# Reshaping a nanobody against a DUF1311 domain-containing protein

Our target was a DUF1311 domain-containing protein from Oxalobacteraceae.

Target sequence: MKTISYTLLLSISLASNIAHAGHKEDCDRPEYAQQYATGFNGELNGALDKFKDQDKRYRTKLDGIKAALIKAGAWTDAEASVFMVKASMTDDDAKALEAERKKAASEFKVQLLSLDGIPMIAGGNKAAELRATCLLGPSAISKADVLYVAAERAWRLLESKVAAEAQVKNVSLP

Starting nanobody, numbered sequentially along the chain: QVQLVETGGGLVQPGGSLRLSCTASGFKGSIFLMTWYRQAPGKQRELVAVINRIFGRTNYTDSVRGRFTISRDNTKNMVYLQMNSLKPEDTAVYYCNVFGSDSWGQGTQVTVSS

Predicted structure:
Amino acid sequence: MKTISYTLLLSISLASNIAHAGHKEDCDRPEYAQQYATGFNGELNGALDKFKDQDKRYRTKLDGIKAALIKAGAWTDAEASVFMVKASMTDDDAKALEAERKKAASEFKVQLLSLDGIPMIAGGNKAAELRATCLLGPSAISKADVLYVAAERAWRLLESKVAAEAQVKNVSLP
Amino acid sequence: QVQLVETGGGLVQPGGSLRLSCTASGFKGSIFLMTWYRQAPGKQRELVAVINRIFGRTNYTDSVRGRFTISRDNTKNMVYLQMNSLKPEDTAVYYCNVFGSDSWGQGTQVTVSS
């Protein structure tokens, strides 16, 4: 099982505390909407930080394996580049996961653009702004979580392909 | 707690310019959207401008578009409002705010009068 990290599972659980049954009705209560909206900026930043951390973690690991393969003479720089493109983009399984990641990224972007519009639609009515944030925020966080999982699957597939190549070439993983 | 401090208001002649500043503190991390509002005596608070910290997008209410410019300093959680070609109808207390917060500063008075 390509497992979602324990940290990701906790993040999904915390984000979902806003999306219970009855949440949309609760957003009509000013105190509830305000409490949700007060936390939303932090939750969005947390999701964005997780994308950066995920990207850094996998790039660091894969760069390490790539460097080991090159140092051992198993790859030239050109061979590394060709392999990585094939393993991440042109193999059928990689293409399928990349398509899923791109779809999730597009859907998340749509949610962020919807949030962008809230202050203009509310027109200076802060209660309306907080209510709209309460109503639209959970979908944005949910789409961020879907994107994280899709990216994780794509990264783990790439990692497994590079690790298998290192094993075939008798190069120790770092 | 969230704290917002507006500065830069004053009395100007029609056609004049002012630059407002807002410092936001009490946040952990980046602020997604920062906004300027204004409230004239006897009127409801209205949106003036919004800036997206992450995407850098800006938007304006129609009455100020082309005359006012919102900008930000990403390193300091500061947002600015450059106001040019000021008109008497721009007279108001100007407030900054952050997305998802109902915390407010004291505002800064802008008076445009001949």

All the structures here were computed, and each reported effect rests on a model's rating of the predicted interface, with nothing measured.

## 1. Candidate S101Q/D102E

We begin in the nanobody's CDR3, where S101Q/D102E left predicted affinity essentially unchanged. Ser101 had hydrogen-bonded to the target's Lys126 through the backbone, and glutamine kept that bond, as one might expect when the main chain does the work. Asp102 had only grazed the target, whereas the longer glutamate rested against its Leu130. The nanobody's Gly100 also gained a backbone hydrogen bond to target Glu129. These additions brought no clear benefit, so the starting design remained our reference, the best design so far.

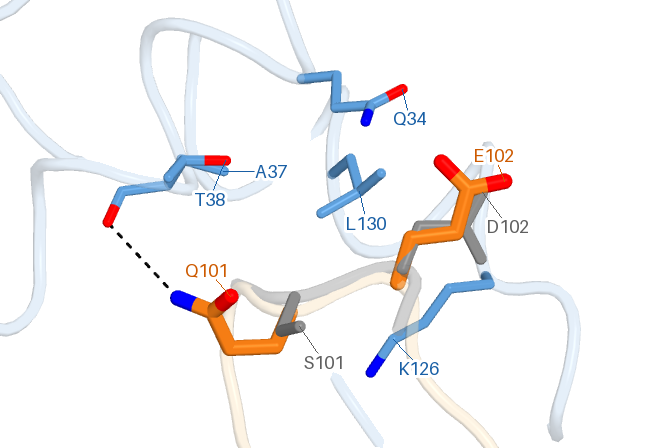
S101Q/D102E is shown near target Gln34, Thr38, Lys126 and Leu130, with old side chains in gray, new ones in orange and target residues in blue. In every panel, a dashed line is a polar contact in that particular model; a bond that most other predictions lack is treated as absent in the text.

## 2. Candidate I31L

Over in CDR1, I31L scored about level with the reference. Isoleucine had just brushed the target's Asn41, and leucine did little more, skimming Asn41 and Asn45. Exchanging similar hydrophobic side chains at so peripheral a position apparently mattered little, despite some added contacts in CDR3. We kept the starting design.

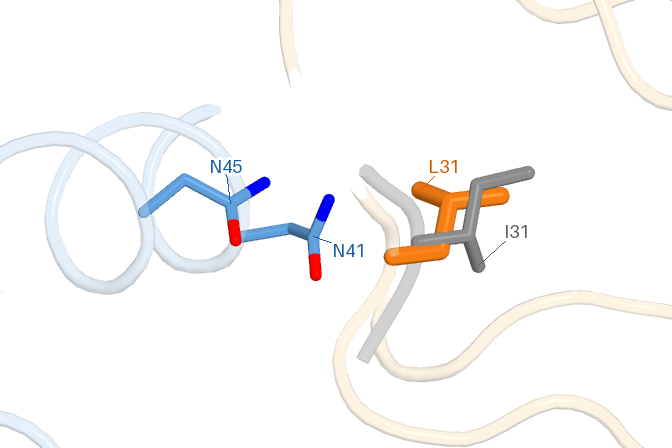
I31L is shown beside the target's Asn41 and Asn45.

## 3. Candidate S30P/F99L

With S30P/F99L, predicted affinity rose. In CDR1, Ser30 had made a backbone hydrogen bond to the target's Asn45, and Pro30 made such bonds to both Asn41 and Asn45. Proline restricts the main chain, so it may have held the loop in a shape that suited these asparagines.

In CDR3, Phe99 had spread across target Phe40, Ile118, Pro119, Glu129 and Thr133, while the smaller leucine kept only Ile118 and Glu129. Elsewhere, the nanobody's Asp102 gained a hydrogen bond to target Gln34, and its Arg57 lost a salt bridge to target Asp116. Notice that a design can shed contacts and still score higher. We cannot say which substitution was responsible, and both went into the new reference.

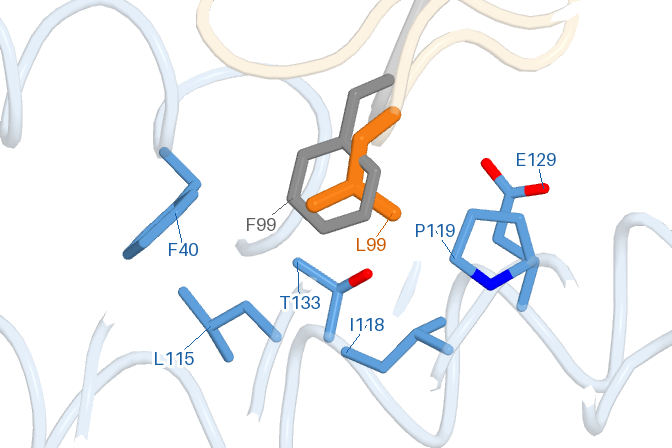
F99L is shown among target Phe40, Leu115, Ile118, Pro119, Glu129 and Thr133.

## 4. Candidate F55W/L99N

The next candidate, F55W/L99N, scored far below the reference. Phe55 in CDR2 had lain against the target's Lys109, Leu112 and Leu113, and Leu99 against its Ile118 and Glu129. The model could not place the new variant reliably, so we have no new contacts to inspect. Tryptophan may have been too bulky for the first site, or asparagine too polar beside Ile118, or both. Neither was kept.

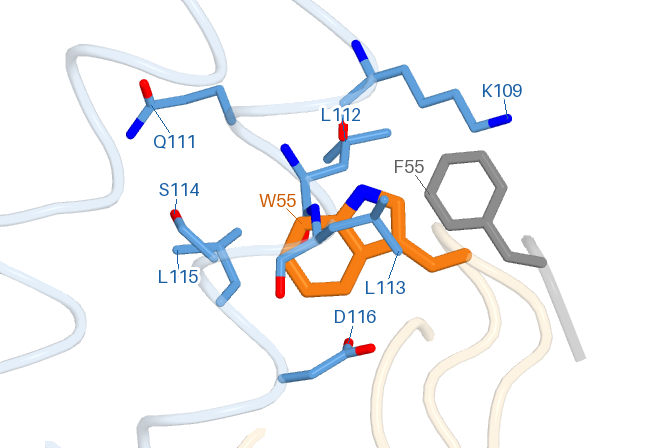
F55W is laid onto the earlier design's pose, near target Lys109, Leu112, Leu113 and Asp116.

## 5. Candidate F32I

On its own, F32I was predicted to diminish binding. The ring of Phe32 in CDR1 had bridged the target's Leu44, Leu112 and Leu115. Isoleucine preserved the backbone hydrogen bond to Asn41 but, of those leucines, reached only Leu44. The likely lesson is that being hydrophobic was not enough here, and that the side chain also needed the breadth to span the patch. The salt bridge from the nanobody's Arg57 to target Asp116 returned without making up the difference, and Phe32 stayed.

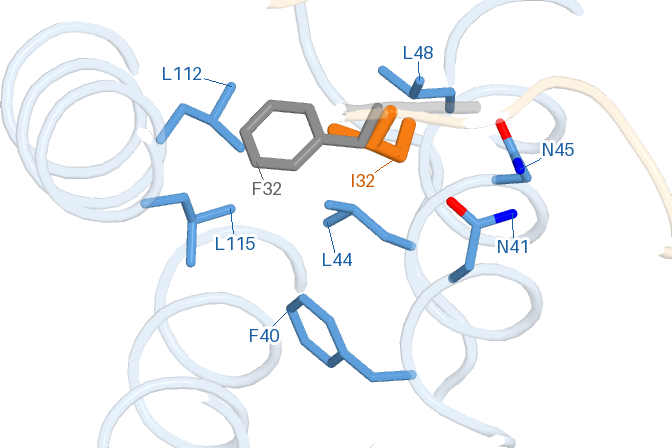
F32I is shown with target residues including Asn41, Leu44, Leu112 and Leu115.

## 6. Candidate V98T

Back in CDR3, V98T made no appreciable difference to predicted affinity. Valine and threonine have nearly the same shape, and both hydrogen-bonded to the target's Lys126 through the backbone. The new hydroxyl found no target partner, which probably explains the indifference. The reference kept its valine.

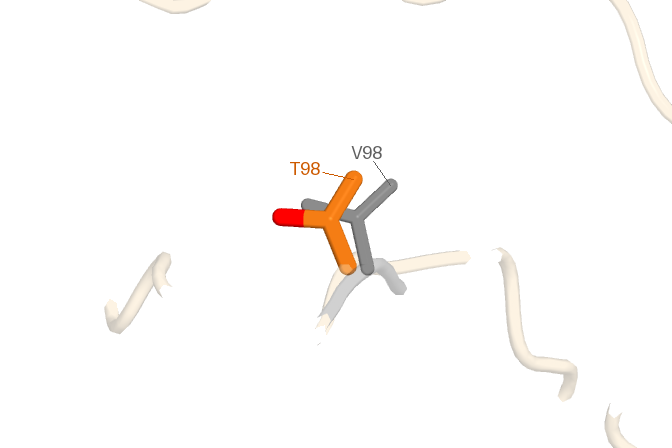
V98T is shown with no target residue close enough to be drawn.

## 7. Candidate I31P/D102L

The pair I31P/D102L was predicted to bind more tightly than the reference. Pro31, like the isoleucine before it, hardly met the target's Asn41, but the neighboring Lys28 in CDR1 gained a backbone hydrogen bond to that residue. A second consecutive proline may have helped to set the loop's shape.

In CDR3, Asp102 gave up its hydrogen bond to target Gln34, and leucine settled against Gln34 and Thr38. Polar residues like these still offer carbon surfaces, which leucine can cover without the cost of stripping water from a charge. Either explanation could apply, since the substitutions arrived together. This candidate became the reference.

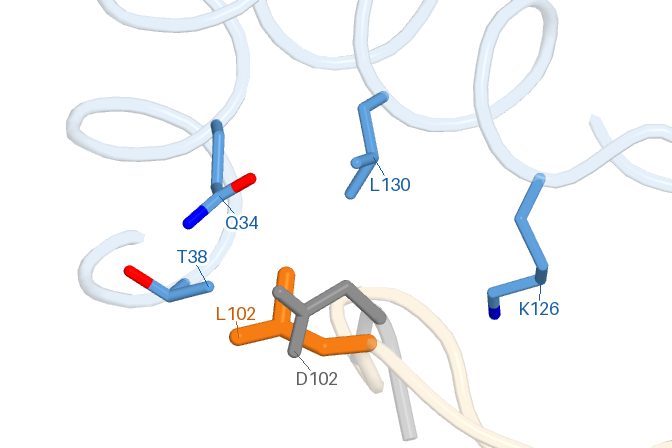
D102L is shown near the target's Gln34, Thr38, Lys126 and Leu130.

## 8. Candidate P30Q/I54M

Predicted affinity fell with P30Q/I54M. Gln30 held on to the backbone hydrogen bond to target Asn45 but lost the one to Asn41, consistent with proline having organized CDR1. In CDR2, Ile54 had touched the target's Leu44, Leu48 and Leu112, and the more flexible methionine let go of Leu44. The nanobody's Leu102 also slipped off target Thr38. With losses at both substituted positions, we cannot single out a cause, and the reference stood.

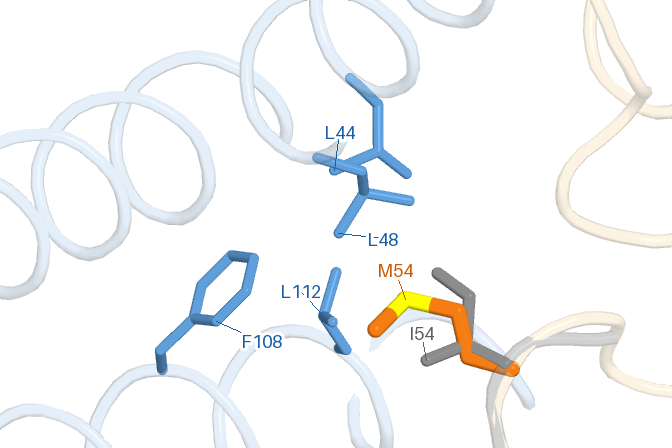
I54M is shown beside target Leu44, Leu48, Phe108 and Leu112.

## 9. Candidate F32V/L99M

For F32V/L99M, predicted affinity was lower than the reference's. Val32 behaved as isoleucine had, keeping the backbone bond to target Asn41 and the contact with Leu44 while losing Leu112 and Leu115. Leu99 had been nestled against target Phe40, Ile118 and Glu129, whereas methionine lay toward Phe40 and Asn41. The result fitted the idea that position 32 needed a broad side chain, though methionine's departure from Ile118 may also have contributed. We carried neither forward.

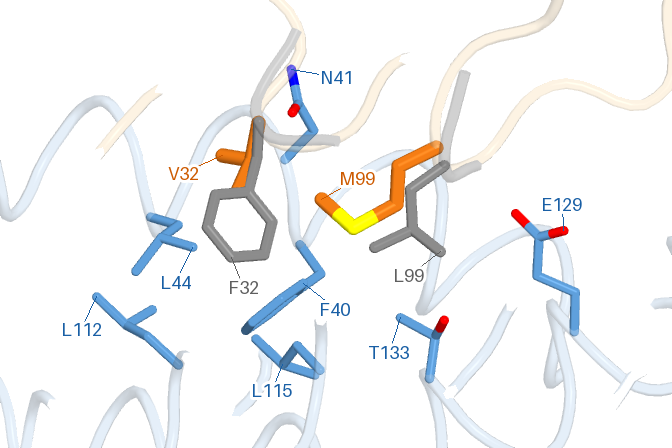
F32V/L99M is shown with target residues including Phe40, Asn41, Leu44, Leu112, Leu115 and Glu129.

## 10. Candidate R53M

A single CDR2 substitution, R53M, was predicted to boost binding. Arg53 had hydrogen-bonded to the target's Asn45, yet methionine made no lasting contact with the target, so the local contacts do not explain the gain.

Further away, the nanobody's Phe32 added target Phe40 to its partners, and framework Tyr37 formed a hydrogen bond to Glu129. Framework Leu47 took over from Tyr37 against target Gly123, while Ile54 eased away from Leu44 and Leu48. Perhaps removing the long, charged arginine let the whole nanobody sit a little differently. Met53 joined the reference.

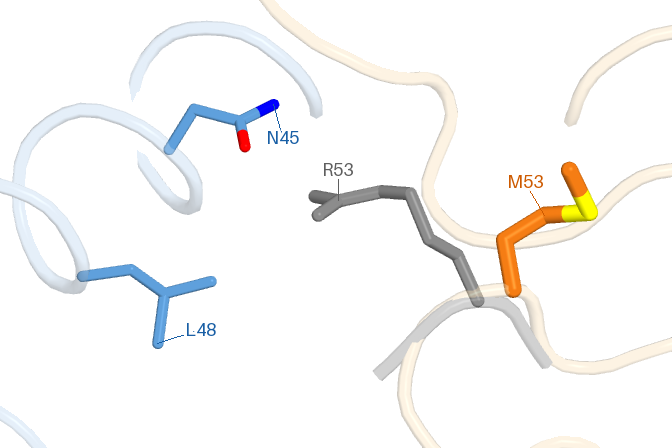
R53M is shown near the target's Asn45 and Leu48.

## 11. Candidate I54V/F55L

Staying in CDR2, I54V/F55L was predicted to bind much more weakly. Ile54 had by now been only loosely engaged, and valine actually made contact with the target's Leu48. Leu55 retained target Leu112 and Leu113 but no longer reached Lys109, whose long aliphatic stem can support an aromatic ring. The nanobody's Phe32 also lost target Phe40, and its Leu102 lost Thr38. That spread suggests a disturbance beyond the substituted loop, though we cannot assign it to either change. The reference was unchanged.

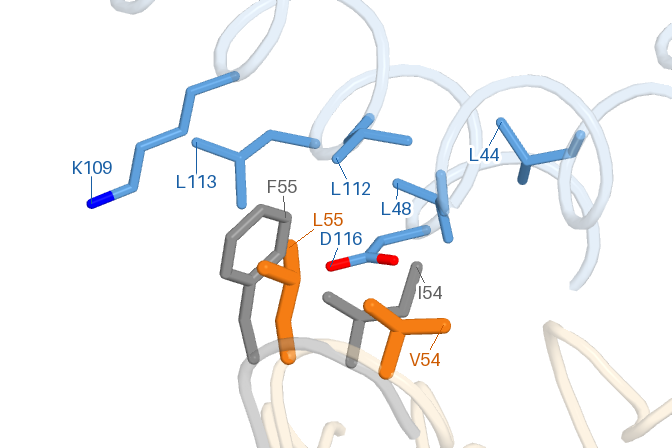
I54V/F55L is shown with target Leu44, Leu48, Lys109, Leu112, Leu113 and Asp116.

## 12. Candidate G29F

G29F, in CDR1, scored below the reference. Glycine had scarcely engaged the target, while phenylalanine made a backbone hydrogen bond to its Asn41 and leaned on Gly42 and Asn45. But the nanobody's Lys28 lost its own bond to Asn41, and its Leu47 and Val50 lost target Gly123 and Pro119, respectively. Glycine permits backbone angles that other residues resist, so the ring may have won its local contacts at the expense of the loop's fit. We kept Gly29.

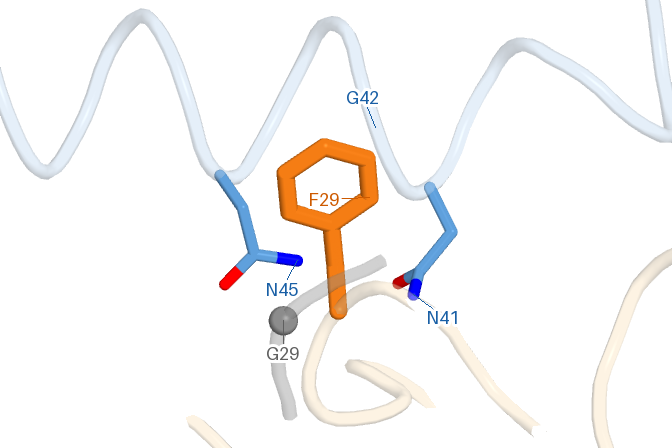
G29F is shown beside the target's Asn41, Gly42 and Asn45.

## 13. Candidate P30W/N52K

With P30W/N52K, predicted affinity fell sharply. Like glutamine earlier, Trp30 kept the backbone bond to target Asn45 and lost the one to Asn41. In CDR2, Asn52 had fitted against the target's Asp116 and hydrogen-bonded to it. Lysine still touched Asp116 but formed neither a hydrogen bond nor a salt bridge, despite its opposite charge. The nanobody's Lys28 and Phe32 also lost target Asn41 and Phe40, respectively. Either substitution could have unsettled the interface, and both were dropped.

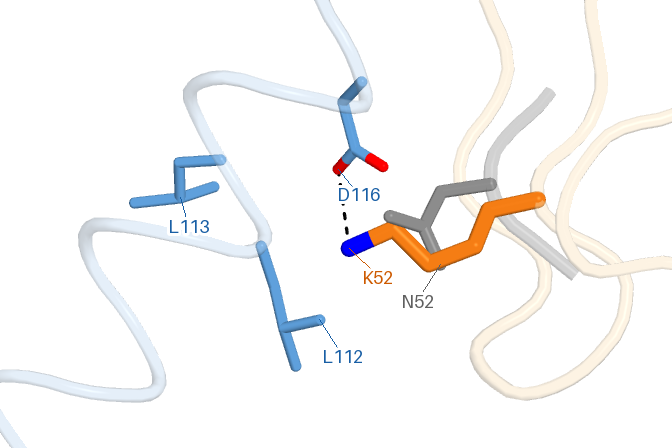
N52K is shown near target Leu112, Leu113 and Asp116.

## 14. Candidate F55L/S101T

The combination F55L/S101T was predicted to bind more weakly. Once again, leucine at position 55 kept the target's Leu112 and Leu113 and lost Lys109. In CDR3, Thr101 preserved the backbone bond to target Lys126, just as glutamine had. That makes the missing ring the likelier cause, although F55L was never tried alone. The reference retained Phe55 and Ser101.

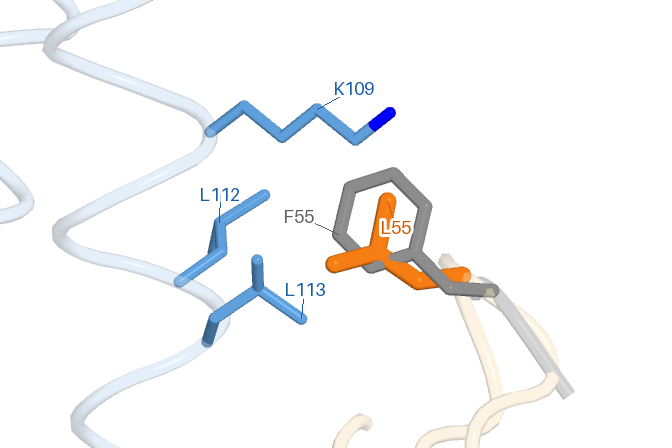
F55L is shown against the target's Lys109, Leu112 and Leu113.

## 15. Candidate N52R

N52R left predicted affinity far lower than the reference's. Arginine did form a salt bridge with the target's Asp116, replacing the close fit and hydrogen bond of asparagine. Yet the nanobody's Lys28 lost target Asn41, Phe32 lost Phe40 and Leu47 lost Gly123. We saw those same losses in the candidate carrying lysine here, and this time position 52 was the only change. A long, positive side chain probably could not be accommodated without shifting the nanobody, so Asn52 stayed.

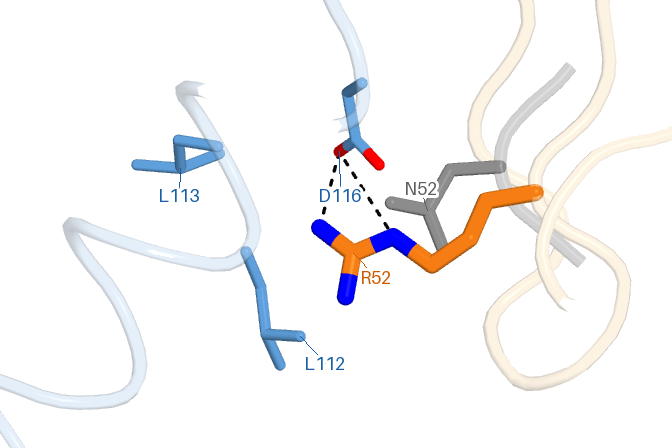
N52R is shown near target Leu112, Leu113 and Asp116.

## What this target wants from a binder

The best design overall was candidate 10, which carried S30P/I31P/R53M/F99L/D102L. It scored far above the starting nanobody, and its interface was predicted with confidence.

Final sequence: QVQLVETGGGLVQPGGSLRLSCTASGFKGPPFLMTWYRQAPGKQRELVAVINMIFGRTNYTDSVRGRFTISRDNTKNMVYLQMNSLKPEDTAVYYCNVLGSLSWGQGTQVTVSS

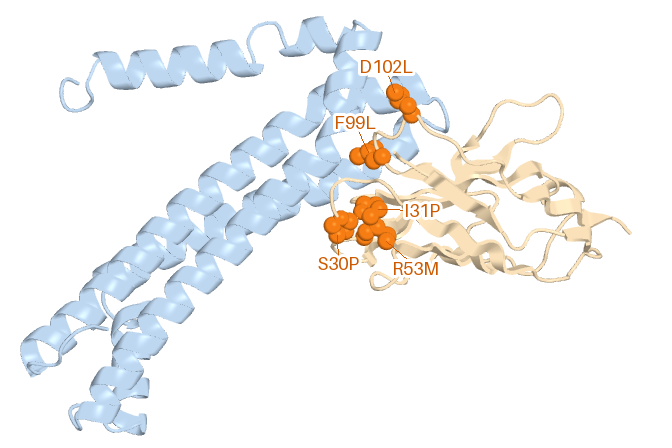
The final complex is shown with the target in pale blue, the nanobody in pale orange and side chains that differ from the start as orange spheres.

So what did the predictions favor? On this largely helical surface, they favored broad hydrophobic side chains over the target's leucines. The nanobody's Phe32 spanned Phe40, Leu44, Leu112 and Leu115, and its Phe55 covered Lys109, Leu112 and Leu113. Leucines at 99 and 102 met target Ile118 and Glu129, and Gln34 and Thr38, respectively, although each arrived with a partner substitution. The nanobody's Leu33, Thr35, Leu47 and Val50 surrounded target Pro119, but were never varied.

The polar contacts appeared to depend on geometry. The favored CDR1 had Gly29 followed by prolines, with backbone bonds to target Asn41 and Asn45. Target Asp116 was best served by a compact Asn52, with the nanobody's Arg57 supplying the salt bridge, while position 53 did better with methionine than arginine. CDR3 held target Lys126 and Glu129 through backbone bonds, and tolerated modest side-chain changes at 98 and 101.

The predictions argued against smaller aliphatic residues at 32, a bulky ring at 29 and, less conclusively, replacing Pro30, Phe55 or Leu99. Above all, they disfavored a long, positive side chain at 52, even one that paired with the target's Asp116.